# Questions and answers on a nanobody for a bacterial M23 peptidase domain

## The sequences and the site

Target, Peptidase M23 domain-containing protein: MGKNILQSPTGQGVRVDNMGDGHYGAQRNRNGHTYPHKGVDFLCKPGQSVVSPISGTITRLARPYSKGPYSGCVIENKKIKIKMFYVDVPPQAAGKAVFRGEHIGIAQDISLKYGREMKPHIHMQVERVDPELLLQEGL

Starting binder, a nanobody (VHH): QVQLQESGGGLVQPGGSLRLSCAASGSISNVKAMGWYRQPPGKQREWVATILSNGKLNYADSVKGRFAISRDNAKNTVYLQMNDLKPEDTAVYYCNAFTRYSTSWGQGTQVTVSS

The predicted pose of the binder on its target:
Amino acid sequence: MGKNILQSPTGQGVRVDNMGDGHYGAQRNRNGHTYPHKGVDFLCKPGQSVVSPISGTITRLARPYSKGPYSGCVIENKKIKIKMFYVDVPPQAAGKAVFRGEHIGIAQDISLKYGREMKPHIHMQVERVDPELLLQEGL
Amino acid sequence: QVQLQESGGGLVQPGGSLRLSCAASGSISNVKAMGWYRQPPGKQREWVATILSNGKLNYADSVKGRFAISRDNAKNTVYLQMNDLKPEDTAVYYCNAFTRYSTSWGQGTQVTVSS
Repeated sequence: MGKNILQSPTGQGVRVDNMGDGHYGAQRNRNGHTYPHKGVDFLCKPGQSVVSPISGTITRLARPYSKGPYSGCVIENKKIKIKMFYVDVPPQAAGKAVFRGEHIGIAQDISLKYGREMKPHIHMQVERVDPELLLQEGL
Repeated sequence: QVQLQESGGGLVQPGGSLRLSCAASGSISNVKAMGWYRQPPGKQREWVATILSNGKLNYADSVKGRFAISRDNAKNTVYLQMNDLKPEDTAVYYCNAFTRYSTSWGQGTQVTVSS
């Protein structure tokens, strides 16, 4: 019997709206170039708590764009590395340990960049996973 | 850097109301958001409500329509009006300030909803 390895960072579902499908692998188009979505977009309410999907360390802050107000972080342990965008994480959090489900920051409003048809969400991406983590006891 | 003091907790019957207060002091000009969180017995701390520096409000679904967050800028105080209280609202309630540098927490105030 398996259990969820990751906790939802927002406790809400996956984004699907007129601007796109937030599921992993969904088609994206940027400047005429198509590519698969490399993460999952979890719905959020701007300013809500965003929690860590895993126990680990916030190893750095991260930016989804070269300019602008949007930010995020990388959280990792020996088994898994997660990158998240559209979460405001205070700079002093870099280097700190966190538990799965612990508050790490607040949700930003990406709809302000792309318009109201795109529901606010947190992008979460698995950067690295030990395949043995996916082999649950009792399979 | 930001000091937070909660008050207003107590014992109340189901259906009752309480108003929590959170007074902020210190480096308050750096605050981006203030909010309320709660930790029910034996559970992790969970988000309740946020007021952003631009005045936008958001609530967890479990309290929407029953709780109202507000702010008095002159007093540097954030409030949580809690109406139609239910036994599952029993928790230690924490005030939170999210600044450009860090997160600050109050020490908590107990709310108990029991007949």

What is the target? It is a bacterial protein, and the sequence shown may be only one domain of it. Many M23 peptidases are zinc enzymes that cut peptidoglycan.

How firm is the evidence? Structures and outcomes alike are computed; each reported change in binding is a forecast that no experiment has tested.

Where does the binder sit? In the starting model, CDR2 lies along the target's Lys45, Pro46 and Gly47. Lys32 in CDR1 forms a salt bridge with the target's Asp88, and Phe98 in CDR3 packs against Asp88, Val89, Pro90 and Ile106. The framework helps too: Asp61 pairs with the target's Lys45, while Tyr37 and Trp105 lie against its His103.

How do the steps work? Each step alters the parent sequence, meaning the best design so far, and its changes are kept only if the prediction improves. Residues are numbered sequentially along each chain, not by an antibody scheme.

## The Asp88 loop, the Gly47 strand and the tip of CDR3

I have been asked to check this one: is the Lys32Arg + Thr103Arg version a better binder than the parent sequence? Lys32 makes the salt bridge with the target's Asp88, and Thr103 in CDR3 lightly touches Pro90 and His103.

Prediction: No, it is a much poorer binder, and the parent sequence stays. Neither new arginine is placed with confidence. Arginine keeps the positive charge at 32, so charge alone does not explain the drop, and the two changes are not separated.

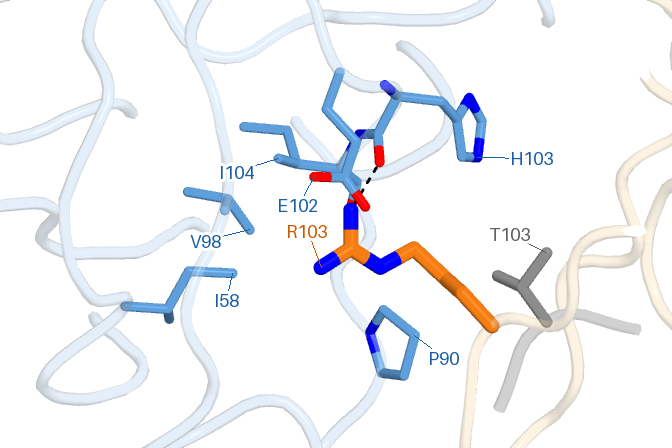
Close-up of Thr103Arg near the target's Pro90 and His103, with the old side chain gray, the new one orange and the target's residues blue. Throughout, dashed lines are the polar contacts of just the one model drawn; the text follows the consensus of the predictions, so the two can differ.

True or false: Thr50Glu + Phe98Glu would boost the binder's affinity for the target. The side chain of Thr50, in CDR2, hydrogen-bonds to the backbone of the target's Gly47. Phe98 packs on Asp88, Val89, Pro90 and Ile106.

Prediction: False; affinity goes down sharply, and the parent sequence is unchanged. The model cannot settle either glutamate. A likely factor is that Glu98 brings negative charge close to the target's Asp88, though the share due to Thr50Glu is unknown.

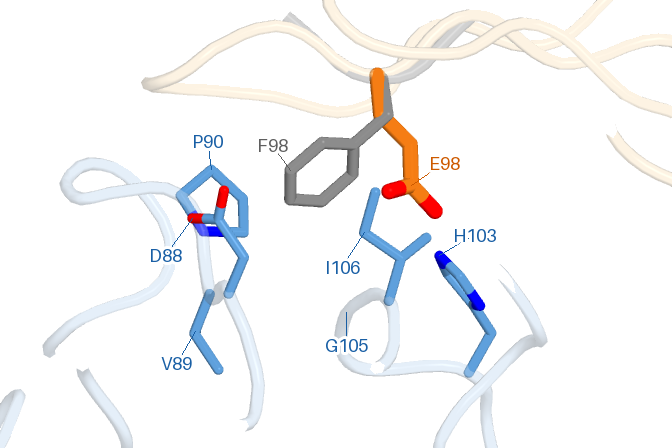
Close-up of Phe98Glu, laid onto the earlier design's pose, with the target's Asp88, Pro90 and Ile106 among the residues drawn.

Weaker or stronger: the binder with Arg100Glu + Tyr101Trp? Both residues are in CDR3, near the start of a target helix. Arg100 grazes Pro91, and Tyr101 makes light contact with Pro90, Pro91 and Gln92.

Prediction: Stronger, by a plain margin, so both changes enter the parent sequence. Glu100 still only grazes Pro91, while Trp101 gains a backbone-to-backbone hydrogen bond with Gln92. That bond may contribute to the gain, but the step does not show which change matters.

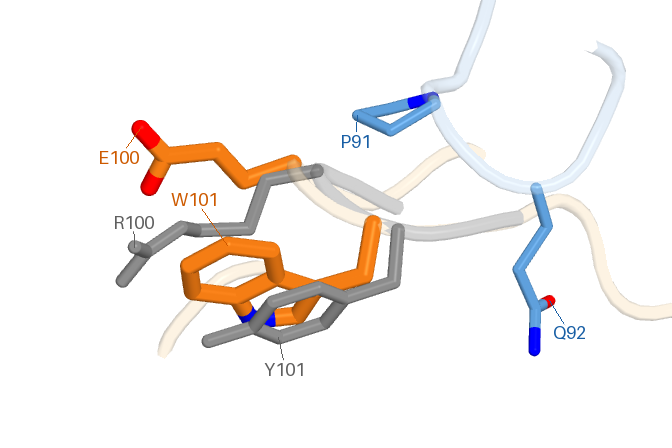
Close-up of Tyr101Trp and Arg100Glu beside the target's Pro91 and Gln92.

## The Lys45 to Gly47 stretch and the centre of CDR3

What is the effect of Leu52Glu + Tyr59Phe on binding to the target? Both positions are in CDR2. Leu52 lightly touches the target's Pro46 and Gly47, and the backbone of Tyr59 hydrogen-bonds to Lys45.

Prediction: Negative, and strongly so; the parent sequence stands. Neither replacement has a dependable position in the model. Swapping greasy Leu52 for a charged residue beside Pro46 may hurt, but such a light contact hardly accounts for so large a loss.

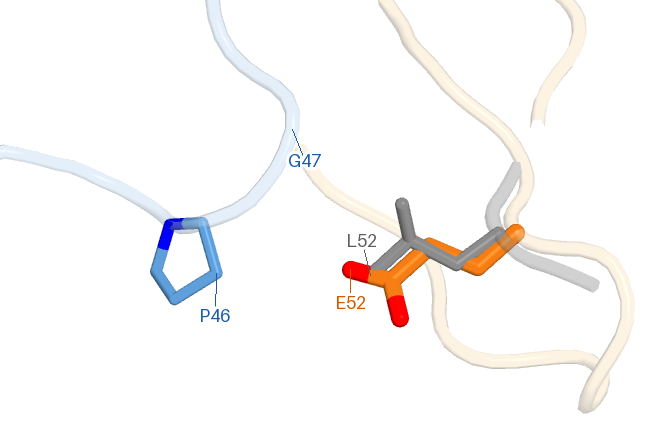
Close-up of Leu52Glu, laid onto the earlier design's pose, with the target's Pro46 and Gly47.

Can the Tyr59Phe + Phe98Tyr variant out-bind the parent sequence? Tyr59 again offers its backbone bond to the target's Lys45. Phe98 now packs on Asp88, Val89, Pro90, Gly105 and Ile106.

Prediction: No, it falls far short, and neither change is kept. Phe59 retains the backbone bond to Lys45. Tyr98 gains a hydrogen bond to His103 and packs on His103, Gly105 and Ile106, but loses Asp88, Val89 and Pro90. Those lost contacts are a plausible cause, although Tyr59Phe may also play a part.

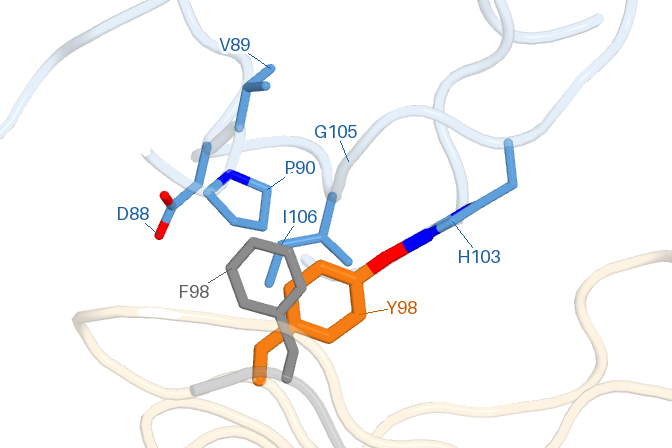
Close-up of Phe98Tyr with the target's Asp88, Pro90, His103 and Ile106 among the residues drawn.

Would a colleague checking Asn58Gly find it a better binder than the parent sequence? Asn58, in CDR2, packs on the target's Lys45, and its side chain hydrogen-bonds to the backbone of Pro46.

Prediction: No, it is a much poorer binder, so Asn58 remains. Gly58 has no confident placement. Because this change stands alone, the loss belongs to position 58. Glycine has no side chain to replace either contact, which probably explains much of it.

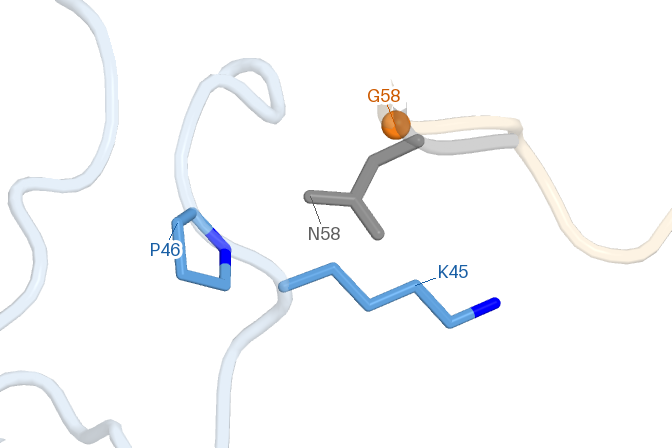
Close-up of Asn58Gly beside the target's Lys45 and Pro46.

## CDR1, CDR2 and CDR3 around the same site

True or false: Lys32His + Ser102His would boost the binder's affinity for the target. Lys32 holds the salt bridge with the target's Asp88, and Ser102, in CDR3, packs on Gln92.

Prediction: False; affinity drops a long way, and the parent sequence carries on as it was. Both histidines lack a reliable pose. Histidine is often uncharged near neutral pH, so it is probably a less dependable partner for Asp88 than lysine. The effect of Ser102His cannot be separated out.

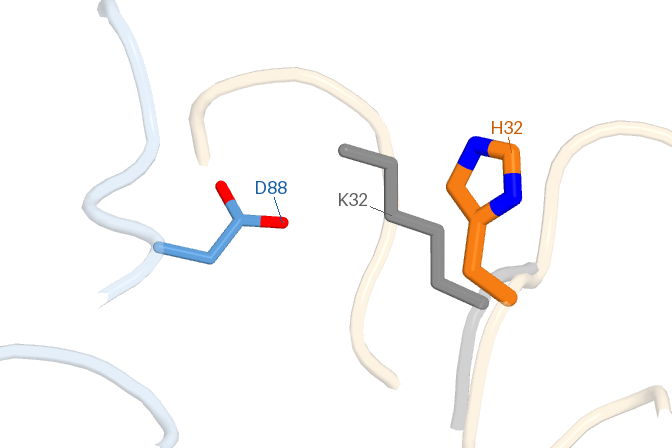
Close-up of Lys32His, laid onto the earlier design's pose, with the target's Asp88.

Weaker or stronger: the binder with Phe98Val + Thr103Phe? Phe98 packs on the target's Asp88, Val89, Pro90, Gly105 and Ile106, whereas Thr103 just grazes Pro90.

Prediction: Weaker, by a large margin; both changes are dropped. The model is unsure where either new side chain goes. Valine is smaller than phenylalanine and not aromatic, so it probably covers less of this surface, but Thr103Phe may share the blame.

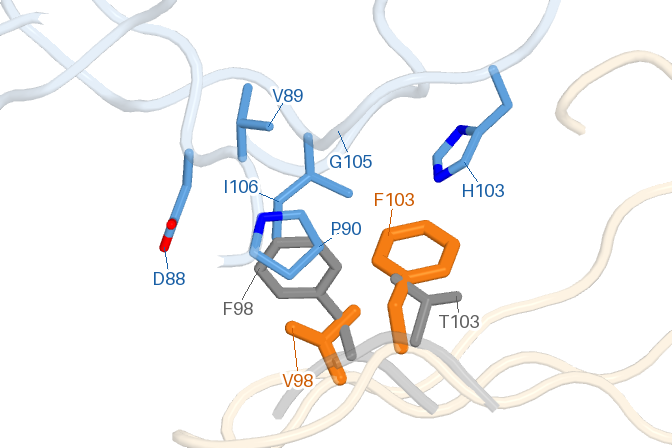
Close-up of Phe98Val and Thr103Phe, laid onto the earlier design's pose, with the target's Asp88, Pro90 and Ile106 among the residues drawn.

What does Thr50Val + Asn58Arg do to binding? Thr50's side chain hydrogen-bonds to the backbone of the target's Gly47 and packs on that residue. Asn58 packs on Lys45 and bonds to the backbone of Pro46.

Prediction: Negative, by a wide margin, and the parent sequence is retained. No trustworthy position emerges for Val50 or Arg58. Arginine would put positive charge near the target's Lys45, a likely source of repulsion, but the step cannot divide the loss between the two changes.

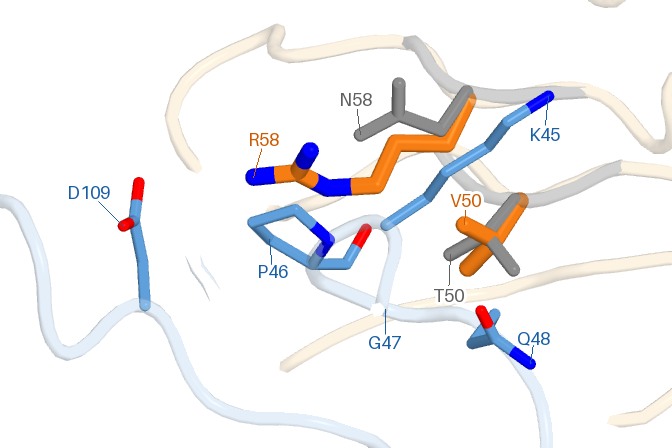
Close-up of Asn58Arg and Thr50Val, laid onto the earlier design's pose, with the target's Lys45, Pro46 and Gly47 among the residues drawn.

Can the Ala33Tyr + Asn58Tyr variant out-bind the parent sequence? Ala33, in CDR1, lightly touches the target's Ile106. Asn58 keeps its contacts with Lys45 and Pro46.

Prediction: No, it falls well short, and nothing is carried forward. Both tyrosines are left without a clear pose. Each is much bulkier than the residue it replaces, so crowding is possible, though the two positions are not tested apart here.

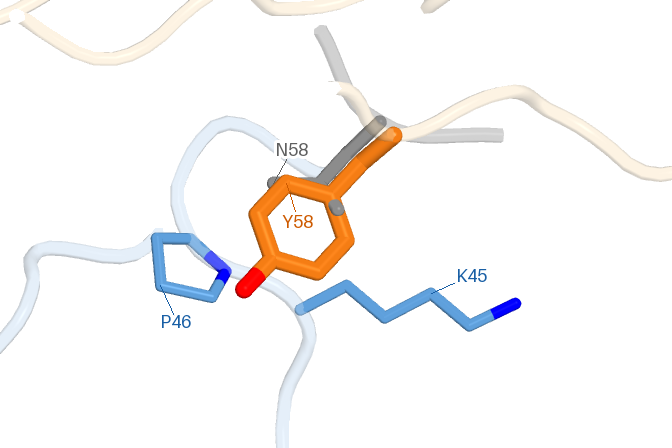
Close-up of Asn58Tyr beside the target's Lys45 and Pro46.

A supervisor wants this one checked: is the Lys32Gln version a better binder than the parent sequence? Only the CDR1 residue that pairs with the target's Asp88 is altered.

Prediction: No, it is a far poorer binder, and Lys32 stays. Gln32 is not placed with confidence. Glutamine is polar but neutral, so it cannot form a salt bridge with Asp88. With no second change involved, the loss can be assigned to this position.

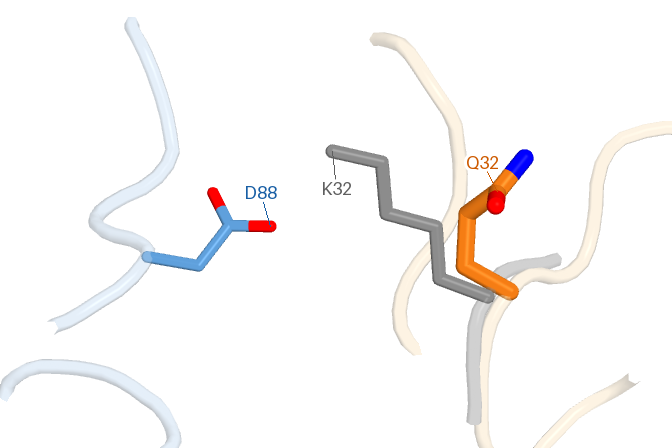
Close-up of Lys32Gln, laid onto the earlier design's pose, with the target's Asp88.

## From residue 98 to the tip of CDR3

True or false: Phe98His would boost the binder's affinity for the target. Phe98 sits in CDR3 against the target's Asp88, Val89, Pro90, Gly105 and Ile106.

Prediction: True, affinity goes up, and by a large step; His98 joins the parent sequence. It hydrogen-bonds to Asp88 and still packs on Asp88, Pro90 and Ile106, giving up Val89 and Gly105. Histidine is both aromatic and polar, which probably lets it serve both roles.

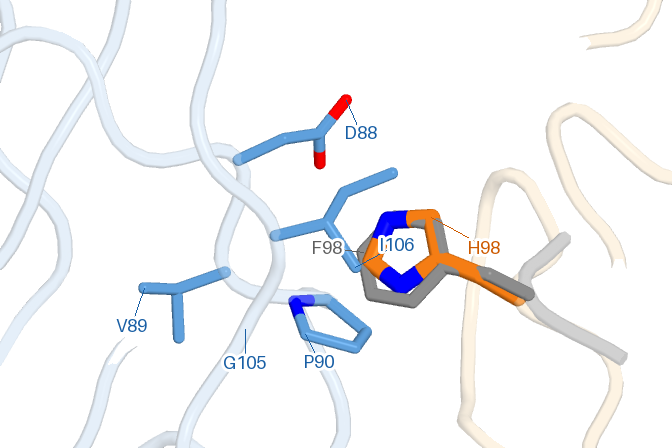
Close-up of Phe98His with the target's Asp88, Val89, Pro90, Gly105 and Ile106.

Weaker or stronger: the binder with Thr50Met + Glu100Lys? Thr50 has its hydrogen bond to the backbone of the target's Gly47 and packs there. Glu100 lightly touches Pro90 and Pro91.

Prediction: Weaker, by a long way, so the parent sequence is untouched. Met50 still packs on Gly47 but without the hydrogen bond, and Lys100 only grazes Pro91. Elsewhere, the binder's Tyr37 gains a hydrogen bond to His103. Methionine's nonpolar side chain is a poor substitute for threonine's hydroxyl, a likely factor, but Glu100Lys is not ruled out.

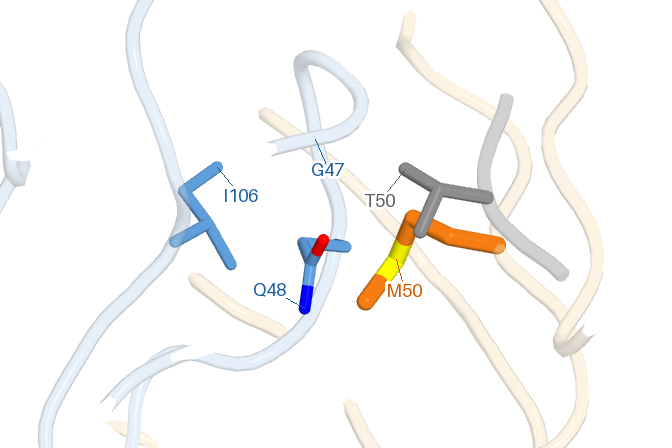
Close-up of Thr50Met with the target's Gly47, Gln48 and Ile106.

And Thr50Leu + Asn58Gly: what is the effect on binding? Thr50 and Asn58 are the CDR2 pair whose side chains hydrogen-bond to the backbones of the target's Gly47 and Pro46.

Prediction: Negative, again heavily, and both originals stay. Neither new residue has a confident pose. Neither replacement side chain can make the hydrogen bond it inherits, which probably matters. Asn58Gly alone already predicts a large loss, so what Leu50 adds is unclear.

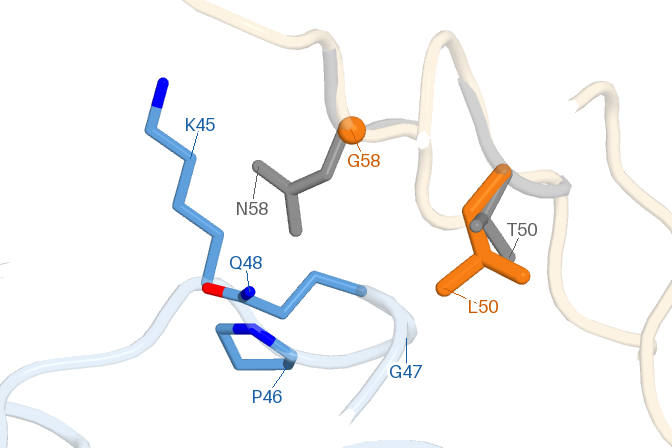
Close-up of Thr50Leu and Asn58Gly, laid onto the earlier design's pose, with the target's Lys45, Pro46, Gly47 and Gln48.

Can the Glu100Arg + Ser102Tyr variant out-bind the parent sequence? Glu100 lightly touches the target's Pro90 and Pro91, and Ser102 packs on Gln92.

Prediction: Yes, it can, by a plain margin, and both changes are adopted. Arg100 makes the same light contacts as before, and Tyr102 still packs on Gln92. The binder's Gln44 also gains packing on Gly101. Tyrosine's larger surface may help against Gln92, though the changes came together.

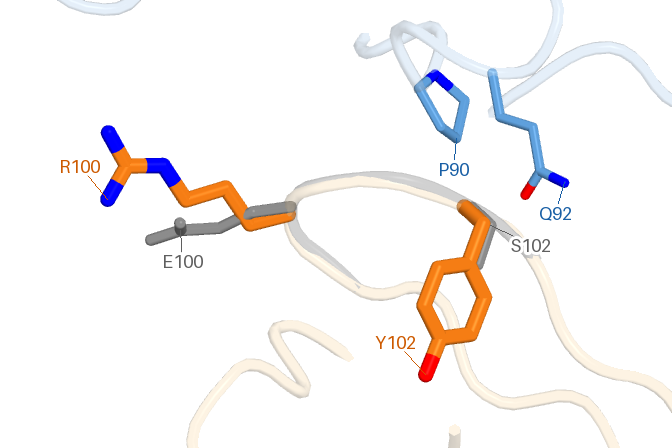
Close-up of Ser102Tyr and Glu100Arg with the target's Pro90 and Gln92.

## What this target wants from a binder

Which design finishes best? It is the product of that last step, predicted to bind far better than the start. It differs from the start by Phe98His, Tyr101Trp and Ser102Tyr; position 100 is arginine again.

Final binder: QVQLQESGGGLVQPGGSLRLSCAASGSISNVKAMGWYRQPPGKQREWVATILSNGKLNYADSVKGRFAISRDNAKNTVYLQMNDLKPEDTAVYYCNAHTRWYTSWGQGTQVTVSS

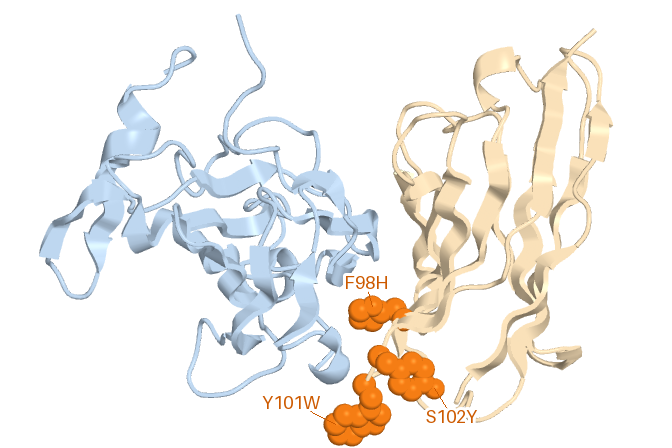
The whole final complex, target pale blue and binder pale orange, with the side chains that differ from the start as orange spheres.

Which positions carry the interface? The predictions favor lysine at 32, facing the target's Asp88: arginine, histidine and glutamine all do far worse, and glutamine does so alone. They favor asparagine at 58, beside Lys45 and Pro46, where glycine alone is costly and arginine and tyrosine fail in company. At 98 they favor an aromatic side chain that can also hydrogen-bond to Asp88. Histidine does this; tyrosine, tested with another change, turns to His103 instead.

What is less certain? Threonine at 50 looks worth keeping, since glutamate, valine, methionine and leucine all accompany large losses, but never alone. Trp101 and Tyr102 suit the Pro91 and Gln92 edge, yet each arrived with a change at 100, where the contacts are slight and no preference is clear. Leu52, Tyr59, Ala33 and Thr103 were altered only in pairs. Asp61, which pairs with Lys45, was never tested.

What should be avoided? The predictions speak against losing the positive charge at 32, removing the side chain at 58, and, more tentatively, placing negative charge at 98 near Asp88.